User: The target is a type II toxin-antitoxin system RelE/ParE family toxin from Gordonibacter urolithinfaciens: MPKVIISEEFVEATAEVYSERVFNDLYRLVEMLEALPELGSTELPYAIKKRFGKDCRKIVIAPFDILYRYDKVEDTVYVAALIHQRRVH

The starting binder is a nanobody: QVQLQESGGGLVQAGGSLRLSCATSTHIPDNTGMAWFRQAPGKEREFVAVLFLSSGKTDYANSVKNRFTISRDNAKNTVYLQMNSLKPEDTAVYYCAAFDTNNVYISELLGDNWGQGTQVTVSS

Where do they meet?

Advisor: The nanobody covers a hydrophobic patch of the target: helical Leu29, Met32 and Ala35, loop residues Leu36 and Leu39, and strand residues Ile59 to Ile61. Its CDR3 forms backbone hydrogen bonds with target Val60, while binder Glu44 and Lys57 form salt bridges with target Arg28 and Glu38, respectively. Numbering is sequential along each chain, not by antibody convention. All structures and binding changes here are computed, with no confirmation by measurement.

User: What does p.Asn103Leu/p.Tyr105Thr do in the binder's CDR3?

Advisor: Asn103 grazes target Ser41, Lys58 and Val60, and Tyr105 rests against Val60. The variant comes out behind in the prediction. It has no reliable placement, and neither substitution can be blamed alone.

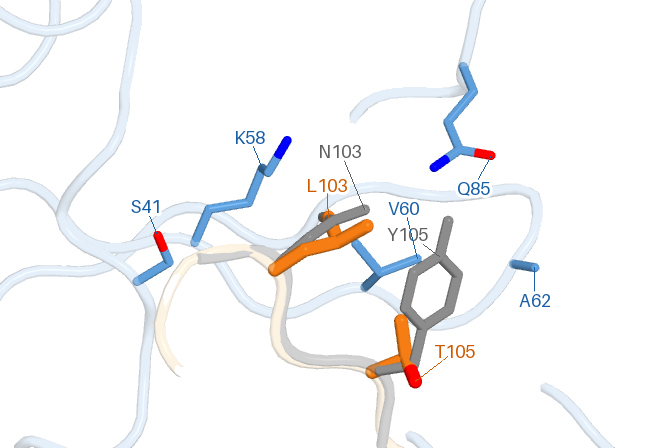
The p.Asn103Leu/p.Tyr105Thr sites near target Ser41, Lys58 and Val60, with old side chains gray, new ones orange and target residues blue. In every panel, a dashed line is a polar contact in that particular model; a bond that most other predictions lack is treated as absent in the text.

User: And p.Asp112Pro?

Advisor: Asp112, in CDR3, has no lasting target contact. The substitution is predicted to be neutral and is not kept. Proline makes no steady contact either, though binder Glu44 now lies near the like-charged target Glu31.

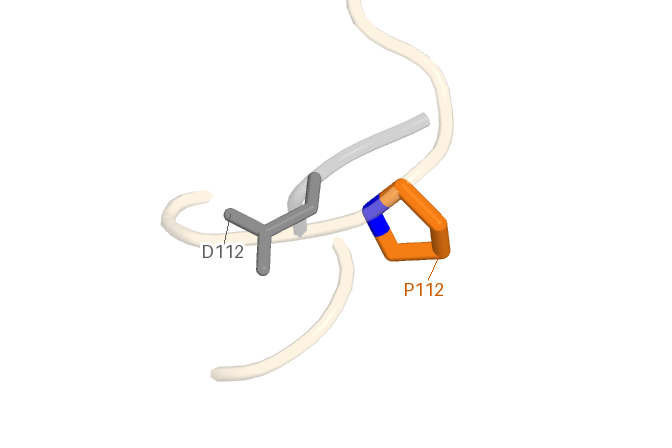
The p.Asp112Pro site, with the old binder overlaid on the new pose and no target residue nearby.

User: What about p.Val104Leu?

Advisor: Val104 in CDR3 sits against target Leu39 and Ile59 and pairs its backbone with Val60. Leucine is disfavored by the calculation. The pose is uncertain, but a longer side chain may fit poorly here.

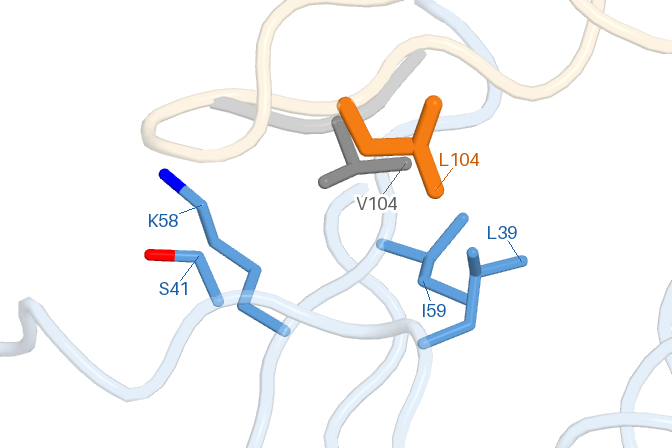
Substitution p.Val104Leu beside target Leu39 and Ile59.

User: How does p.Asn102Leu/p.Asn103Arg fare?

Advisor: Asn102 makes a backbone hydrogen bond to target Ser41 and touches Glu43, while Asn103 only skims the surface. The pair is inferior by the score. Without a dependable pose, the cause stays open.

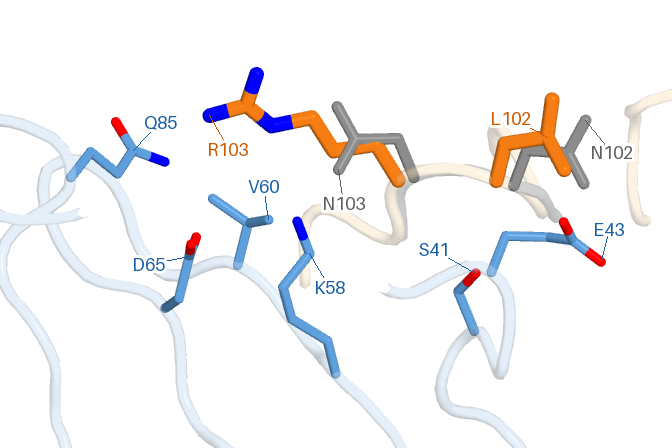
Substitutions p.Asn102Leu/p.Asn103Arg near target Ser41, Glu43 and Lys58.

User: What happens with p.Val104Asn?

Advisor: This replaces the valine lying on target Leu39 and Ile59, and the variant is expected to be a much weaker binder. No clear pose emerges; a polar amide probably suits those hydrophobic neighbors badly.

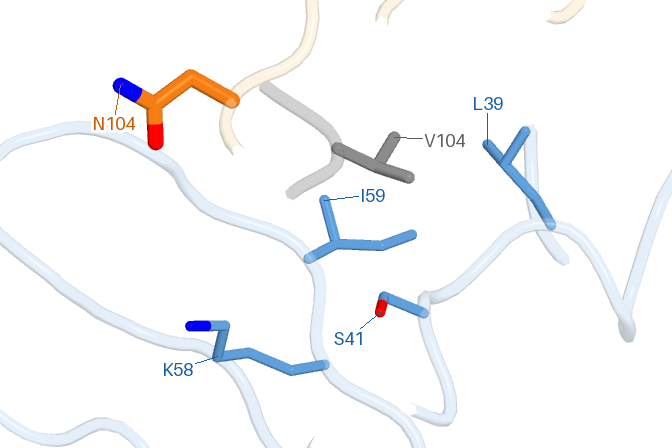
Variant p.Val104Asn overlaid on the earlier pose, near target Leu39 and Ile59.

User: And p.Phe99Met?

Advisor: Phe99 in CDR3 leans on target Leu39. Methionine comes out far behind in the prediction. Its placement is unresolved, but a flexible chain may cover that leucine less well than a rigid ring.

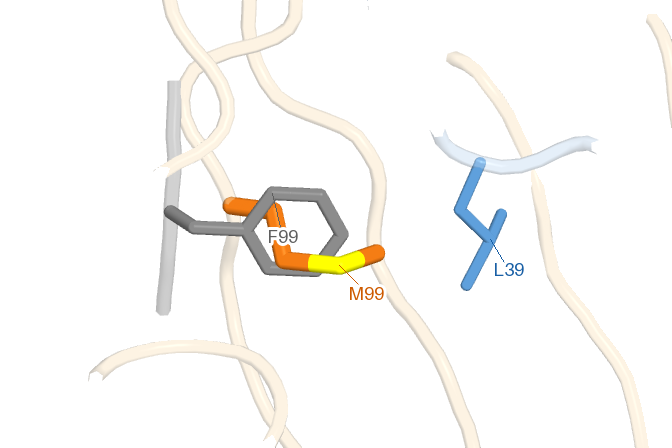
Substitution p.Phe99Met beside target Leu39.

User: What of p.Val50Ser, in CDR2?

Advisor: Val50 contacts target Leu36. Serine is predicted to be strongly deleterious. There is no trustworthy pose, though a small polar residue would plausibly give up hydrophobic packing.

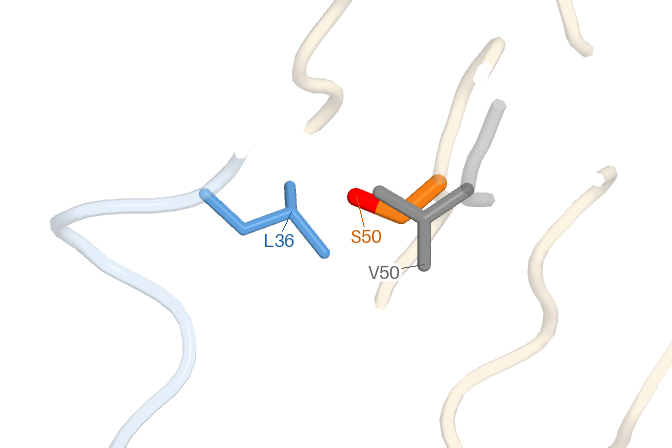
Substitution p.Val50Ser beside target Leu36.

User: How about p.Ile106Ala?

Advisor: Ile106 in CDR3 touches target Asp25, Leu29, Ile59 and Ile61, with its backbone bonded to Val60. Alanine is about level by the score and is not adopted. It retains Leu29, Ile61 and the backbone pairing. Binder Val104 shifts from target Leu39 to Ser41, binder Phe52 picks up Leu39, and binder Leu110 gains a backbone hydrogen bond to target Arg28, perhaps compensating for the smaller side chain.

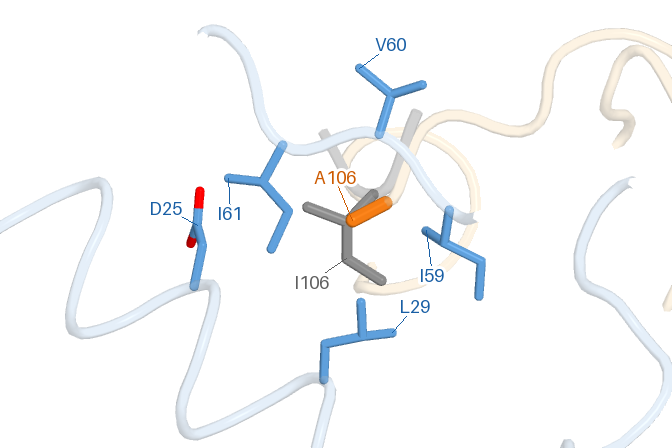
Substitution p.Ile106Ala among target Asp25, Leu29, Ile59 and Ile61.

User: What does p.Phe99Trp/p.Val104Asp do?

Advisor: Both original residues meet target Leu39. The calculation heavily disfavors the pair and yields no reliable pose. Burying aspartate's charge could be costly, but tryptophan's effect cannot be separated.

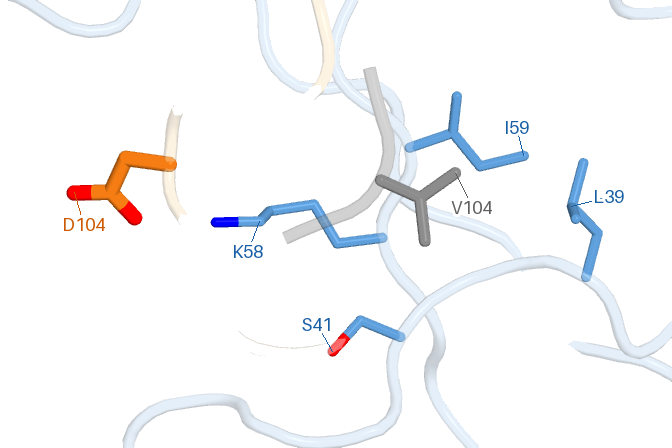
Substitution p.Val104Asp overlaid on the earlier pose, near target Leu39 and Ile59.

User: And p.Ile28Leu/p.Tyr105Asp?

Advisor: Binder Ile28, in CDR1, has no steady contact, and Tyr105 lies against target Val60. This variant comes out ahead in the prediction and becomes the working design. Leu28 still lacks a steady contact, Asp105 keeps Val60, and binder Leu110 gains a backbone hydrogen bond to target Arg28. The aromatic ring appears dispensable, but neither substitution can take sole credit.

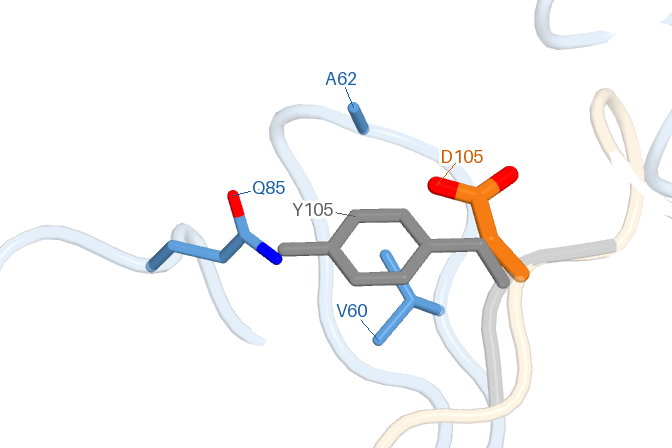
Substitution p.Tyr105Asp near target Val60, Ala62 and Gln85.

User: What about p.Leu110Tyr?

Advisor: Besides that hydrogen bond, CDR3's Leu110 rests on target Arg28 and Met32. Tyrosine is predicted to be neutral, so leucine stays. The ring keeps both packing partners without the bond, suggesting room for a larger residue.

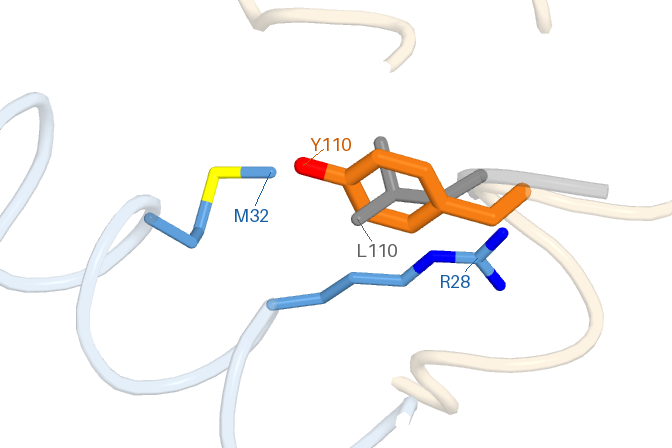
Substitution p.Leu110Tyr beside target Arg28 and Met32.

User: How does p.Ser107Lys fare?

Advisor: Ser107 in CDR3 brushes target Asp25. The variant is expected to be a weaker binder. Lysine lands near target Arg21, where like charges probably repel. Binder Ile106 also loses target Leu29 and Ile59, and binder Phe47 loses Met32, despite new contacts elsewhere in CDR3.

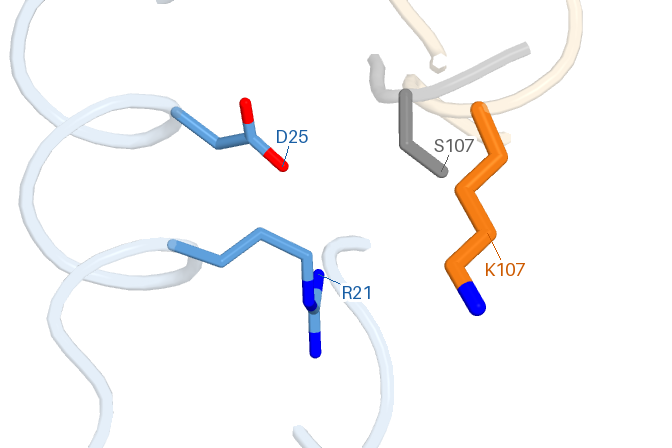
Substitution p.Ser107Lys near target Arg21 and Asp25.

User: And p.Asp59Ser/p.Val104Thr?

Advisor: Binder Asp59, in CDR2, touches target Leu36, while Val104 holds Leu39 and Val60. The pair is far inferior by the score. Ser59 loses its contact, whereas Thr104 keeps valine's and adds a hydrogen bond to the Leu39 backbone. Binder Phe47 and Ile106 lose target Met32 and Asp25, respectively. Lost packing may outweigh the new bond, though neither substitution is isolated.

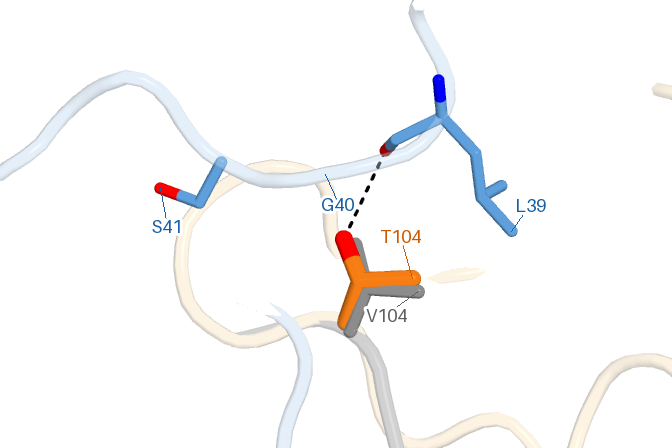
Substitution p.Val104Thr beside target Leu39, Gly40 and Ser41.

User: What happens with p.Ile106Leu?

Advisor: Isoleucine contacts target Asp25, Leu29, Ile59 and Ile61. Leucine is favored by the calculation and enters the working design. It trades Asp25 and Ile59 for Met32 and preserves the Val60 pairing, although binder Leu110 loses its hydrogen bond. Branching farther from the backbone may help it reach the methionine.

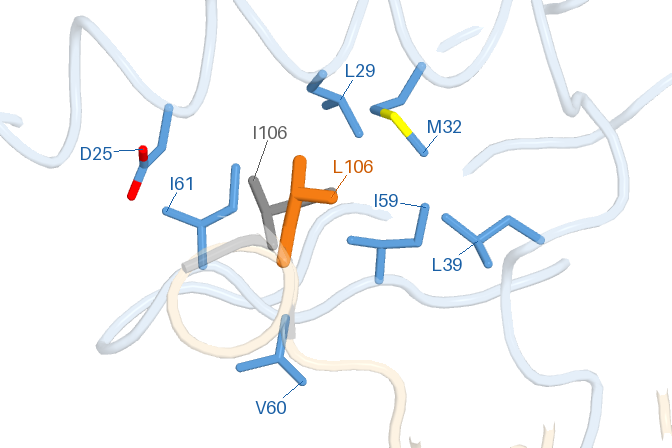
Substitution p.Ile106Leu among target Leu29, Met32 and Ile61.

User: What of p.Phe52Trp?

Advisor: Phe52 in CDR2 just grazes target Glu38. Tryptophan is predicted to be beneficial and is carried forward. It lightly touches both Glu38 and Leu39; the larger ring may cover the patch's edge, but such faint contacts explain little.

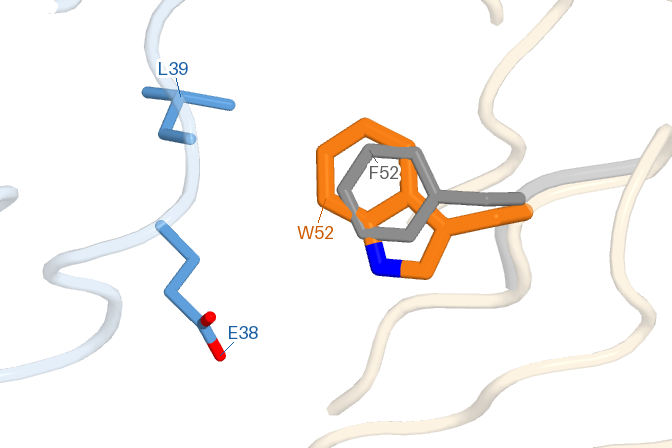
Substitution p.Phe52Trp beside target Glu38 and Leu39.

User: And p.Trp52Phe/p.Leu110Arg?

Advisor: Trp52 skims target Glu38 and Leu39, and Leu110 lies on Arg28 and Met32. The variant falls far behind in the prediction, with no dependable pose. It undoes the preceding gain and may also put positive charge against target Arg28.

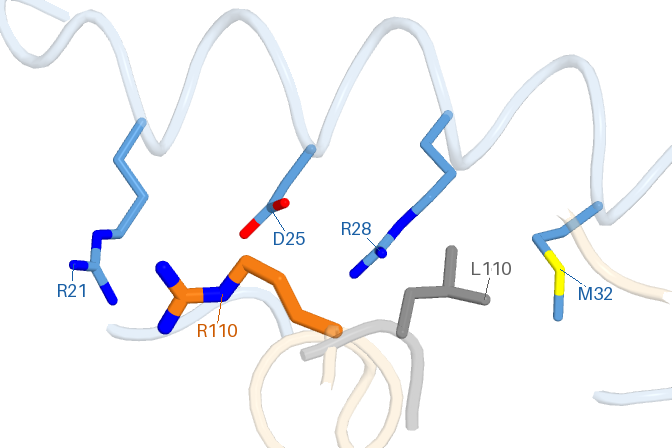
Substitution p.Leu110Arg near target Arg21, Asp25, Arg28 and Met32.

User: How about p.Val104Arg?

Advisor: Val104 still adjoins target Leu39 and pairs with Val60. Arginine is strongly disfavored by the calculation. Its placement is uncertain, but both bulk and charge probably suit this spot poorly.

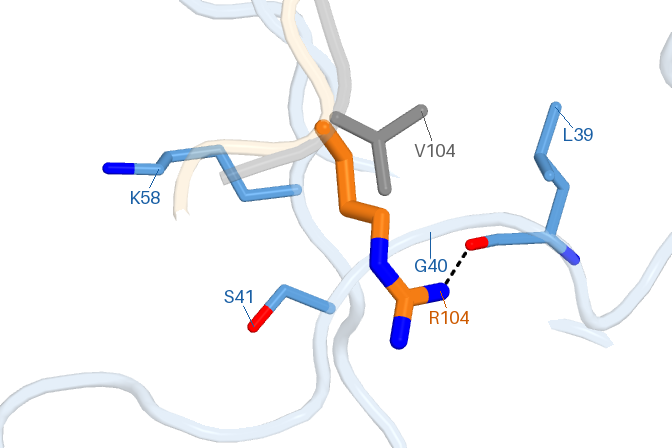
Substitution p.Val104Arg near target Leu39, Ser41 and Lys58.

User: What does p.Leu106Val do?

Advisor: Leu106 contacts target Leu29, Met32 and Ile61. Valine is predicted to be deleterious. It touches Asp25 and Ile61 and keeps the backbone pairing, but seems too short to reach Met32. The salt bridge from binder Glu44 to target Arg28 also disappears.

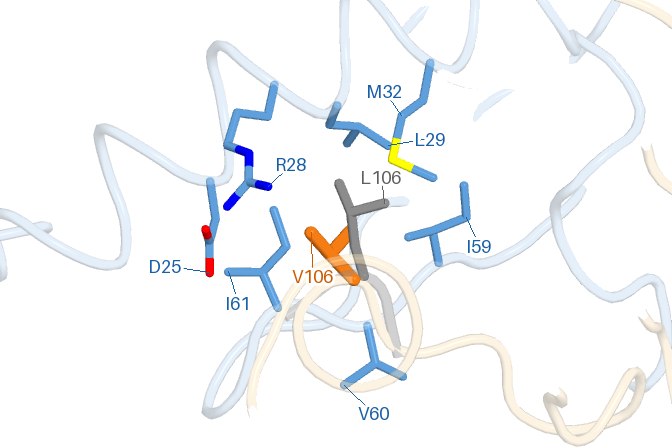
Substitution p.Leu106Val among target Asp25, Leu29, Met32 and Ile61.

User: And p.Leu106Phe?

Advisor: Compared with leucine on target Leu29, Met32 and Ile61, phenylalanine comes out about even in the prediction and is not kept. It adds target Asp25, Arg28 and Ile59, while binder Phe47 loses target Ala35 and binder Asp105 loses Val60. The gains and losses may cancel.

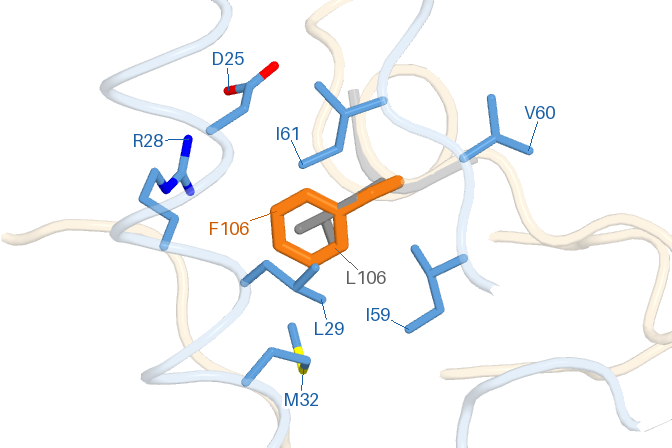
Substitution p.Leu106Phe among target Arg28, Leu29, Met32 and Ile61.

User: Which design is best overall?

Advisor: The one carrying p.Ile28Leu/p.Phe52Trp/p.Tyr105Asp/p.Ile106Leu: QVQLQESGGGLVQAGGSLRLSCATSTHLPDNTGMAWFRQAPGKEREFVAVLWLSSGKTDYANSVKNRFTISRDNAKNTVYLQMNSLKPEDTAVYYCAAFDTNNVDLSELLGDNWGQGTQVTVSS

It is expected to be a much stronger binder than the start, with moderate confidence in its modelled interface.

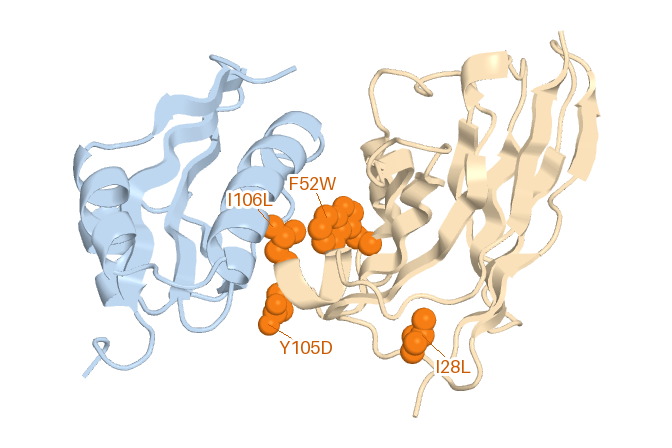
The final complex, with the target pale blue, the binder pale orange and changed side chains as orange spheres.

User: What does this target want from a binder?

Advisor: The predictions favor hydrophobic cover of the patch, with binder positions 104 and 106 pairing their backbones with target Val60. They prefer binder Val50 on target Leu36, binder Phe99 and a compact Val104 on target Leu39, and tryptophan nearby at 52. Position 106 does best with leucine or phenylalanine, both reaching target Met32, and 110 accepts leucine or tyrosine. Framework Phe37 and Phe47 complete the cover, while binder Ser107 hydrogen-bonds to target Arg21 and Asp25 at the rim.

They disfavor larger or polar residues at binder position 104, serine at 50, methionine at 99, valine at 106, and positive charge beside target Arg21 or, less certainly, Arg28.